# Design review: a three-helix minibinder against a Fis family regulator from Kerstersia

The target is a regulatory Fis family protein from the bacterium Kerstersia; the sequence used may be only one domain of it. Fis-type regulators typically carry a helix-turn-helix that binds DNA. The binder is a 78-residue minibinder made of three helices.

Target sequence: MAHRVREGGLLMLPGDAAWAGAWRDTLGDTAARLLVRDIDLLQVFGATVAAEAMMAQPGDAGGDSLAAQALGRLDPVLRRFDFCILPVQRASLRRARLMLAWRRHAGASVPLLGLLDGLTAPAIRDLLLLGMDDFVLGDANADEVLARAARFPAAARNRDERSGGVAGAPAGLPAEVRTGLPAAGMPLLALCGISHAEVPFQEAKRQVLGQFEQEYLNVALRDAGGNVAAAARAVNKHRRAFWSLMRKHGFDARRYRQAPGEAVS

Starting binder sequence: MKINFTEEQQKKFDRLEEIRNEMKDIFQRGLDSEEDKARVYELMQEFLDTFEDLFDELSIIDKMKLYEQYQPVLAFMM

Modelled complex:
């Protein structure tokens, strides 16, 4: 009986490339059942798109458009493989979270196998909940990779038709939660260490808003030297509403009256 | 961008800008050599490390401003 060759695309990312390459080399020659090929992201995007990304300014329509262009260039490359491999070490964990958040937002369907080294169980769970489809540890051999990949849908590479439920579908938010988040908000939450999978949506929203309110109050009171009325005017809030926020978060204007913090524009 | 950085934070921000400009120059030359590719990978890693260090020190409001400043660069680097 002939076994089908599985092709895996190895994402060669900054900081992880040497380690990922060394791992790929441990798989031996082109194994009869597993072929791992490197994906050179710089070649995929090209120098022109990369230069444009470096020149983009805040608020340019090009910023969001450039992100969509990058994903549009990458996805066809990834879809040529049965699955892709994302190397993640402790130092690259935050980048991995950001990438997974963008991938979920874009709706990519190519299975993603993590190649993980030095991560804690909570970190691994977080990556899975952000949409990593499965993982192997950094000493995995070809048989372990094939065992995980065997659970991925064989049709994912072609994407021609739909027949209903798909084994190994990415774990993720319900559709209504995904459609409720702005495109930029999901990656920012990942950068802040907030994962919807660790807390319900309303709790995550409350935590972000609470942090925002506390830091806003701190800056406003510092700039005003503890003068609550001045702080409220500076942020265009009625004094009563500002005072209410101070009470909600336990702020004490007296802490700011001795020596205002550094100037804030 | 309206963030009042401390002296150390300003150094990190200045380094982010230096890295962005160096990567821009390399890409404008067309990424012709393996030396250029290696340099870009080194710069990308330093950018991410420096960005994370600065980002972690900022208030939530200033985190949002810094993210918006560098969203195209971050999206490119995945």
């Amino acid at each position: 009986m002939a076994h089908r060759v599985r092709e895996g695309g190895l994402l060669m990312l900054p900081g992880d490339a040497a380690w990922a390459g060394a791992w790929r080399d441990t798989l031996g020659d082109t194994a009869a059942r597993l072929l791992v090929r490197d994906i050179d992201l710089l070649q995929v995007f090209g120098a022109t798109v990369a230069a444009e990304a470096m020149m983009a300014q805040p608020g340019d329509a090009g910023g969001d458009s450039l992100a969509a262009q990058a994903l549009g260039r990458l996805d066809p490359v990834l879809r040529r493989f049965d699955f892709c491999i994302l190397p993640v070490q402790r130092a690259s964990l935050r980048r991995a979270r950001l990438m997974l958040a963008w991938r979920r937002h874009a709706g990519a369907s190519v299975p993603l196998l993590g190649l993980l080294d030095g991560l804690t169980a909570p970190a691994i769970r977080d990556l899975l909940l952000l949409g990593m489809d499965d993982f192997v540890l950094g000493d995995a051999n070809a048989d372990e990779v094939l065992a995980r990949a065997a659970r991925f849908p064989a049709a994912a590479r072609n994407r021609d038709e739909r027949s209903g439920g798909v084994a190994g579908a990415p774990a993720g938010l319900p559709a209504e939660v995904r459609t409720g988040l702005p495109a930029a908000g999901m990656p920012l939450l990942a950068l802040c260490g907030i994962s919807h999978a660790e807390v319900p949506f309303q709790e995550a929203k409350r935590q972000v808003l609470g942090q925002f309110e506390q830091e806003y109050l701190n800056v406003a009171l510092r700039d005003a030297g503890g003068n609550v009325a001045a702080a409220a005017r500076a942020v265009n809030k009625h004094r009563r509403a500002f005072w209410s926020l101070m009470r909600k978060h336990g702020f004490d204007a007296r802490r700011y009256r001795q020596a205002p913090g550094e100037a804030v524009s | 961008m309206k963030i009042n950085f401390t002296e150390e934070q300003q150094k990190k921000f200045d380094r982010l800008e230096e890295i962005r400009n160096e990567m821009k120059d390399i890409f404008q030359r067309g990424l012709d050599s393996e030396e250029d590719k290696a340099r870009v990978y080194e710069l990308m890693q330093e950018f991410l490390d420096t960005f994370e260090d600065l980002f972690d020190e900022l208030s939530i409001i200033d985190k949002m401003k810094l993210y918006e400043q560098y969203q195209p660069v971050l999206a490119f680097m995945m």

The site is mostly helical and largely greasy. Leu42, Phe45, Ala50, Ala53 and Met54 of the target form one nonpolar stretch, and Leu188, Leu191 and Cys192 form another. Charged groups lie among them: Asp40, Asp64 and Glu215 are acidic, while Arg94 and Arg95 are basic. Pro14 and Gly15 contribute a loop edge.

In the starting model, the binder's helix 1 lay along Met54, helix 2 ran from Pro14 and Leu42 past the arginines to Leu188, and helix 3 covered both nonpolar stretches. Structures and binding changes alike were computed, and no measurement has confirmed them. Each round below was compared with the baseline, meaning the best design so far.

## Round 1: Arg20, helix 1

The substitution was R20Q. According to the prediction, the variant bound the target worse than the baseline, so the starting design was kept. In the baseline, the binder's Arg20 side chain hydrogen-bonded to the backbone of target Met54 and also lay against that residue. The model could not place Gln20 convincingly, so no replacement contacts can be read. Glutamine is shorter and uncharged, which may leave it less able to fill both roles.

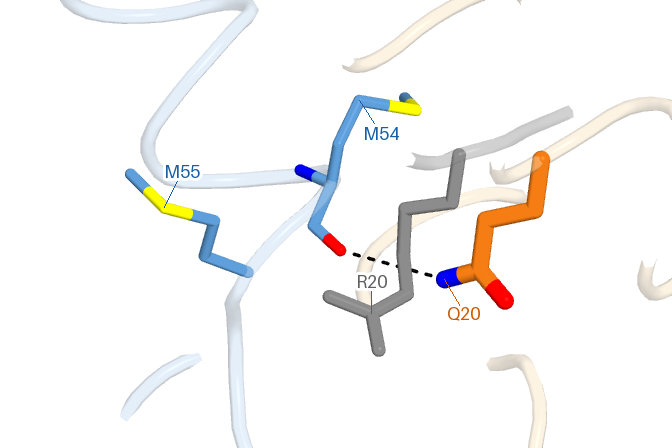
Close-up of R20Q with target residues Met54 and Met55; the old side chain is gray, the new one orange and the target's residues blue. Only one of the repeated predictions is pictured each time, with dashes for its possible hydrogen bonds; the text follows the consensus of the predictions, so the two can differ.

## Round 2: Gln71, helix 3

The substitution was Q71A. Its predicted effect on target engagement was an improvement relative to the baseline, and it was carried forward. Gln71 had hydrogen-bonded to target Asp64. Ala71 gave that up and rested against target Gly63, while the binder's Tyr67 took up a hydrogen bond to Asp64 and Leu74 gained contact with target Trp102. A small side chain probably suits this close approach to glycine, with the polar partner served from a neighboring position.

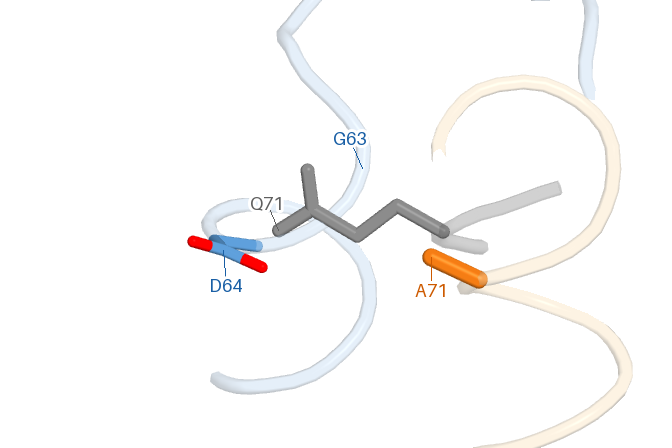
Close-up of Q71A with target residues Gly63 and Asp64.

## Round 3: Leu74, helix 3

The substitution was L74I. This variant was predicted to bind the target far less tightly than the baseline, which stayed unchanged. Leu74 had been in contact with target Trp102; Ile74 had no reliably modelled position. The two side chains are equally greasy and differ only in where they branch, so shape may matter here, but the contacts do not explain so large a drop.

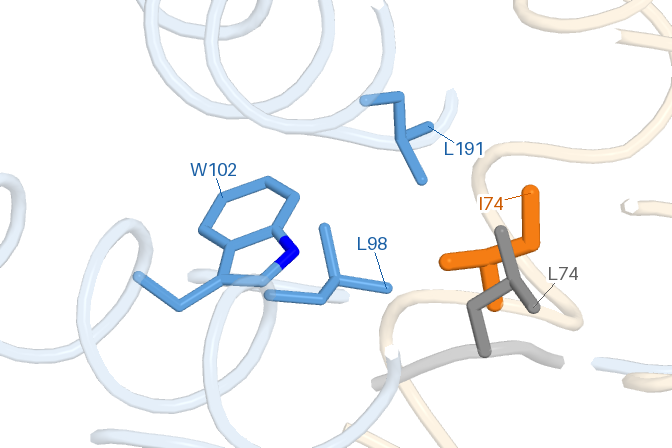
Close-up of L74I with target residues Leu98, Trp102 and Leu191.

## Round 4: Phe27, helix 1

The substitution was F27W. According to the prediction, the variant bound the target far worse than the baseline, and it was set aside. The binder's Phe27 sat among target Leu42, Ala47, Ala50, Ala51 and Met54, a nonpolar pocket lined largely by small alanines. No trustworthy placement emerged for Trp27. Tryptophan is also aromatic but bulkier, so a likely reason is that the pocket has little room to spare.

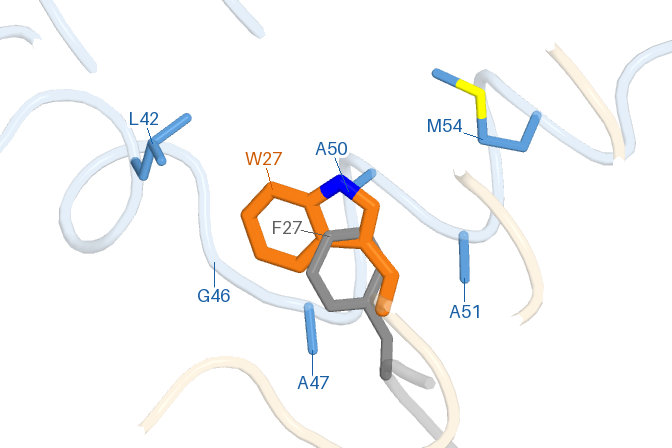
Close-up of F27W with target residues Leu42, Gly46, Ala47, Ala50, Ala51 and Met54.

## Round 5: Phe55, helix 2

The substitution was F55H. Its predicted effect on target engagement was a large reduction relative to the baseline, which was retained. Phe55 had nestled against target Leu188, Leu191 and Cys192. The model gave no dependable position for His55. Histidine keeps an aromatic ring but is smaller and more polar, which probably fits poorly in surroundings this greasy.

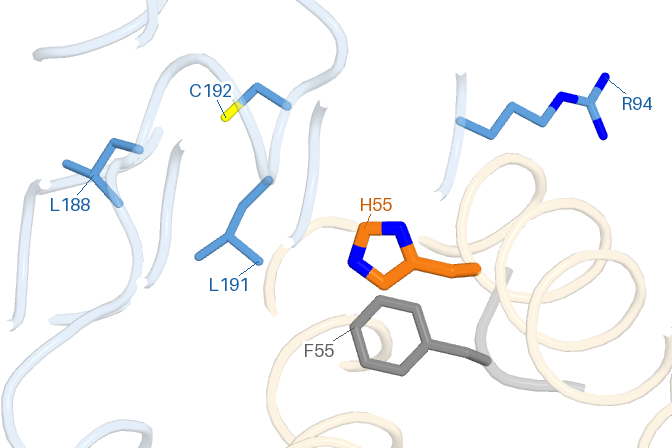
Close-up of F55H with target residues Arg94, Leu188, Leu191 and Cys192.

## Round 6: Glu52, helix 2

The substitution was E52F. This variant was predicted to bind the target more tightly than the baseline, and it became the new one. Glu52 had lain against target Arg94, without a salt bridge in the model. Phe52 kept contact with Arg94 and added target Leu191, while the binder's Leu74 gained contact with target Leu98. A large nonpolar ring can lie against the carbon-rich part of an arginine as well as a leucine, which may outweigh the loss of a negative charge.

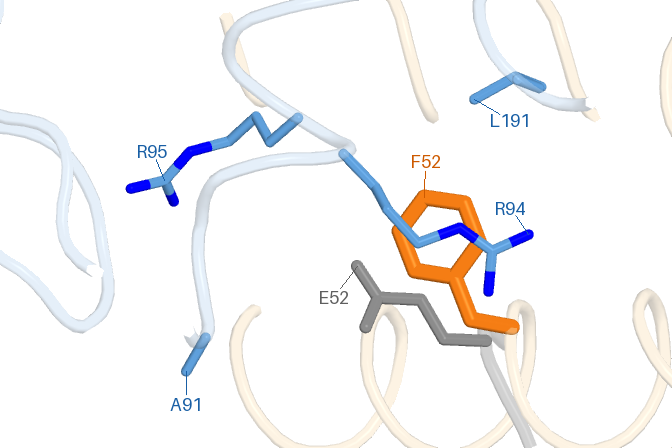
Close-up of E52F with target residues Ala91, Arg94, Arg95 and Leu191.

## Round 7: Phe27 again

The substitution was F27K. According to the prediction, the variant bound the target far worse than the baseline, so Phe27 remained. The ring's contacts with target Leu42, Ala50, Ala51 and Met54 disappeared. Lys27 instead formed a salt bridge with the target's Glu52 and touched Met55, and the whole binder shifted. Binder residues Leu31 and Val40 lost Leu42, and Met44 lost Pro14, although Asp53 gained a salt bridge with target Arg94. The new charge pairs probably did not repay the lost nonpolar burial.

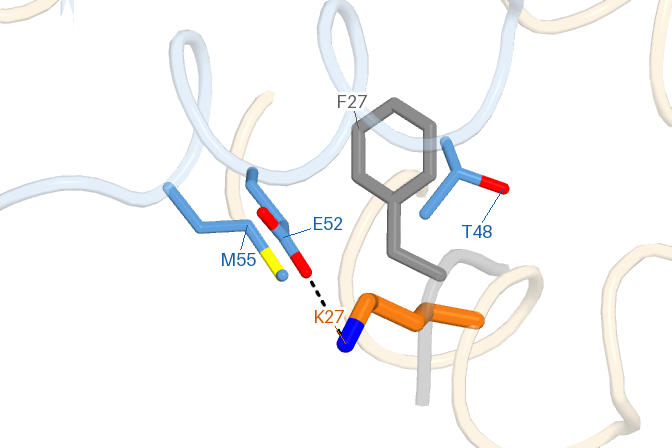
Close-up of F27K, with the old binder laid onto the new pose and target residues Thr48, Glu52 and Met55 shown.

## Round 8: Arg20 and Pro72 together

The substitutions were R20D + P72L. Their combined predicted effect on target engagement was a large reduction relative to the baseline, and neither was kept. Arg20 had bonded to the backbone of target Met54, and Pro72 had touched target Ala56 and Leu66. Neither new side chain was placed with confidence. Reversing the charge at position 20 may have hurt, since R20Q alone was also predicted to be worse, but this pair cannot show how much each change contributed.

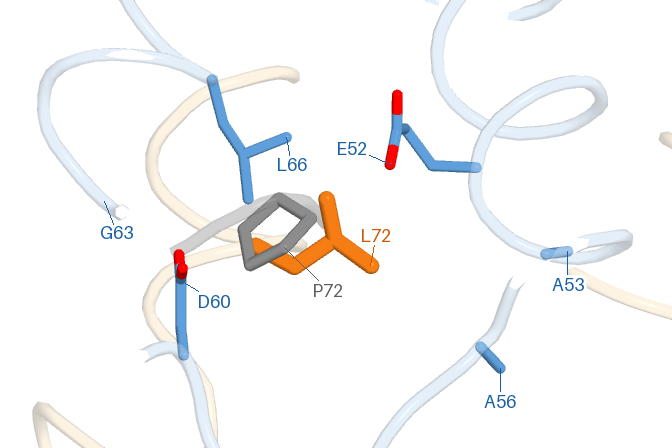
Close-up of P72L with target residues Glu52, Ala53, Ala56, Asp60, Gly63 and Leu66.

## Round 9: Asp56 and Pro72 together

The substitutions were D56E + P72Y. This variant was predicted to bind the target more tightly than the baseline, and both changes were carried forward. Glu56 kept the salt bridge that Asp56 had made with target Arg94 and added side-chain packing against it. Tyr72 reached target Ala53 and Ala70 as well as Ala56 and Leu66. Elsewhere, Phe52 gained Arg95 and Asp53 a salt bridge with Arg94, while the Ile60 backbone lost a hydrogen bond to Glu215 and Phe76 lost Met54. Longer side chains plausibly cover more surface at both positions, but the gain cannot be assigned to either one.

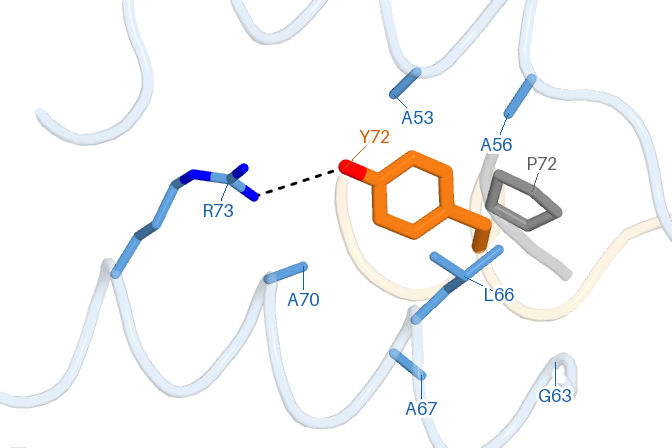
Close-up of P72Y with target residues Ala53, Ala56, Gly63, Leu66, Ala67, Ala70 and Arg73.

## Round 10: Val73, helix 3

The substitution was V73M. According to the prediction, the variant bound the target no differently from the baseline, so Val73 stayed. Both side chains rested against target Met54, and no other contact changed. Exchanging one nonpolar group for another of greater length apparently made little difference here.

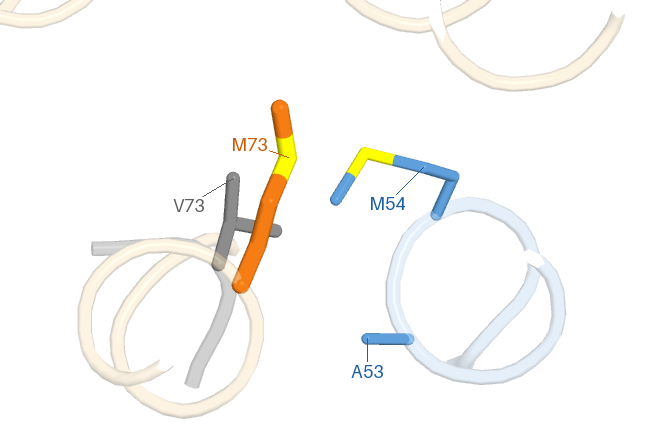
Close-up of V73M with target residues Ala53 and Met54.

## Round 11: Ala71, helix 3

The substitution was A71I. Its predicted effect on target engagement was a reduction relative to the baseline, which kept Ala71. Ile71 still touched target Gly63, but the binder's Tyr67 lost its hydrogen bond and packing with Asp64, and Glu68 lost its hydrogen bond to the backbone of Gly63. A new hydrogen bond from Tyr41 to the backbone of Met12 did not offset this. The likely problem is bulk: a branched side chain so near the target may crowd out the neighboring polar contacts.

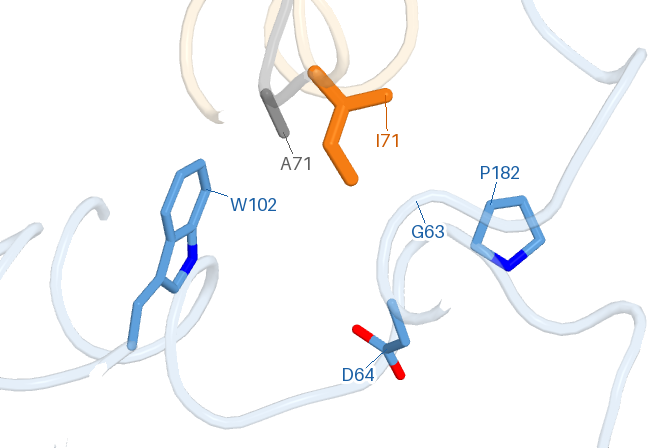
Close-up of A71I with target residues Gly63, Asp64, Trp102 and Pro182.

## Round 12: Tyr67, helix 3

The substitution was Y67H. This variant was predicted to bind the target far less tightly than the baseline, and it was dropped. Tyr67 had hydrogen-bonded to target Asp64 and Trp102 while packing against both, along with Pro187 and Leu191. His67 retained only Leu191. Nearby, Ala71 lost Gly63 and Ala75 lost Ala67. Histidine is polar and aromatic too, but smaller, and probably cannot span the same set of partners.

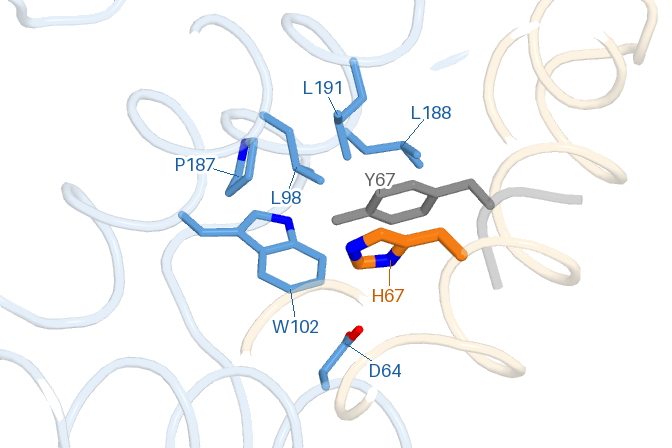
Close-up of Y67H with target residues Asp64, Leu98, Trp102, Pro187, Leu188 and Leu191.

## Round 13: Glu56, helix 2

The substitution was E56W. According to the prediction, the variant bound the target far worse than the baseline, so Glu56 was retained. Glu56 had both packed against target Arg94 and formed a salt bridge with it. Trp56 abandoned that arginine and only grazed Cys192, and the binder's Asp53 lost its own salt bridge with Arg94. Small gains elsewhere did not compensate. Removing a negative charge that faced an arginine is the plainest explanation.

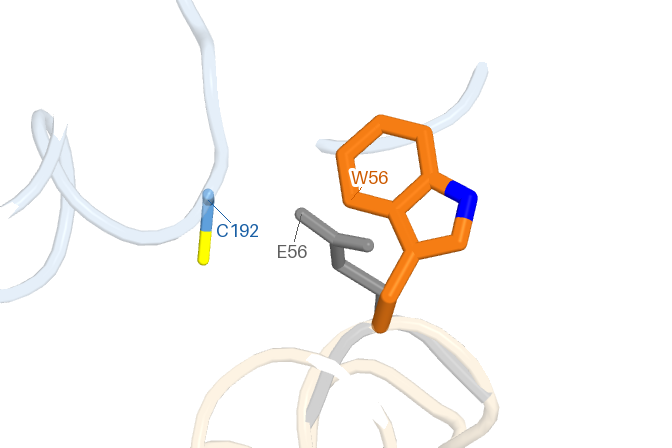
Close-up of E56W, with the old binder laid onto the new pose and target residue Cys192 shown.

## Round 14: Ile61, helix 3

The substitution was I61G. Its predicted effect on target engagement was comparable to the baseline, which was left as it was. Ile61 had no steady contact with the target, so removing its side chain cost little that the model could show. Gly61 made a hydrogen bond to target Glu215 through its own backbone, and the binder's Leu48 gained Arg95, yet neither produced a clear advantage.

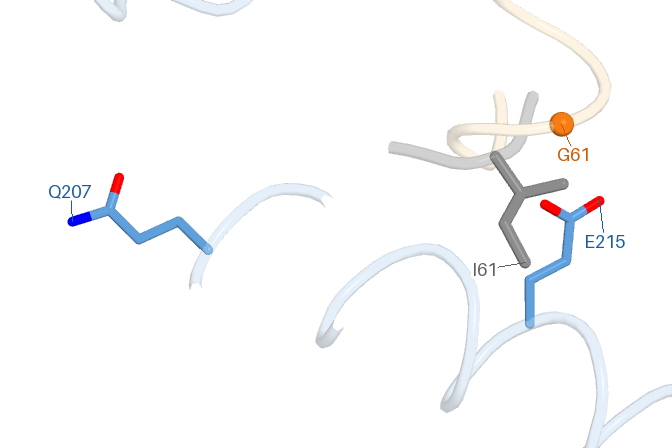
Close-up of I61G with target residues Gln207 and Glu215.

## Round 15: Phe76, helix 3

The substitution was F76H. This variant was predicted to bind the target more tightly than the baseline, and it was adopted. Phe76 had packed against target Phe45, Val49, Ala50, Ala53 and Ala70. His76 kept Phe45, Ala53 and Ala70, gave up the other two, and gained a hydrogen bond to Arg73. Leu74 also lost Leu98. An aromatic ring that can also hydrogen-bond seems to suit a spot where a greasy surface meets an arginine.

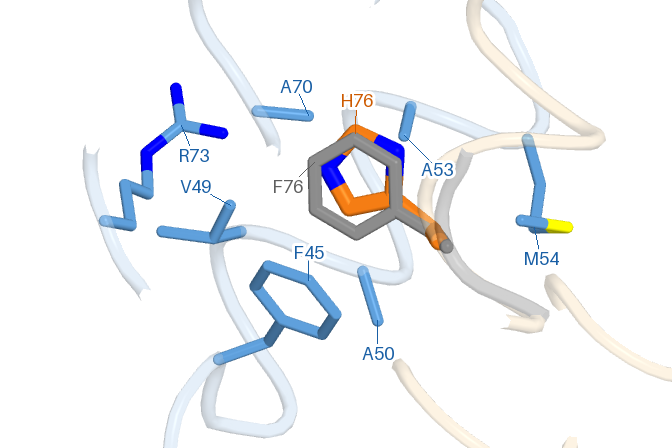
Close-up of F76H with target residues Phe45, Val49, Ala50, Ala53, Met54, Ala70 and Arg73.

## Round 16: Gln45, helix 2

The substitution was Q45A. According to the prediction, the variant bound the target better than the baseline, and it was carried forward. Gln45 had made only marginal contact with target Pro14 and Gly15. Ala45 settled against Pro14, and the binder's Tyr67 gained Leu188. A small nonpolar side chain probably suits the proline better than a longer polar one with no hydrogen-bonding partner in the model.

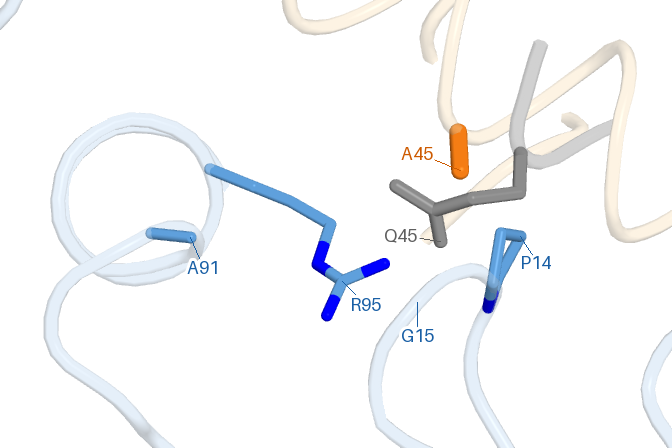
Close-up of Q45A with target residues Pro14, Gly15, Ala91 and Arg95.

## The final design

The Round 16 design was the overall best. It carries Q45A, E52F, D56E, Q71A, P72Y and F76H, and was predicted to bind far better than the starting design, with a confidently modelled interface.

Final binder sequence: MKINFTEEQQKKFDRLEEIRNEMKDIFQRGLDSEEDKARVYELMAEFLDTFFDLFEELSIIDKMKLYEQYAYVLAHMM

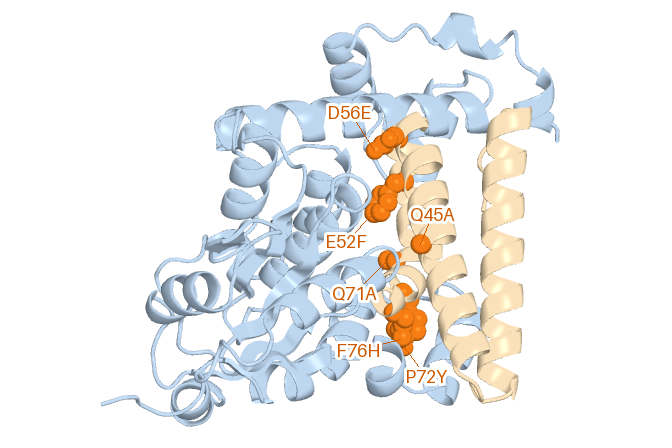
The whole final complex, with the target in pale blue, the binder in pale orange and the side chains that differ from the start as orange spheres.

## What this target wants from a binder

The predictions favor a binder that fills the nonpolar surfaces snugly and places polar groups only where the target offers a partner. Position 27 should stay phenylalanine: both a larger aromatic and a charged lysine were predicted to be much worse in the pocket around Leu42, Ala50 and Met54. Phenylalanine is likewise favored over histidine at position 55, facing Leu188 and Leu191. Leucine is favored over isoleucine at 74, though the reason remains unclear.

Around Arg94, the predictions favor a mixture: a flat nonpolar ring at position 52 and an acid at 56. Tryptophan at 56 should be avoided. Glutamate there, and tyrosine at 72, arrived together, so their separate value over the original residues is unproven. Leucine at 72 failed only alongside a change at 20, so it is not ruled out by itself.

Near Gly63 and Asp64, position 71 should be small, leaving Tyr67 free to reach Asp64 and Trp102; histidine is a poor substitute for that tyrosine. Position 76 favors histidine, which combines ring packing with a hydrogen bond to Arg73. Histidine therefore helped where a polar partner was gained and hurt at 55 and 67. Arginine is favored over glutamine at 20, beside the Met54 backbone, and alanine over glutamine at 45, against Pro14. Positions 61 and 73 tolerated the changes tried, which makes them less promising places to seek large gains.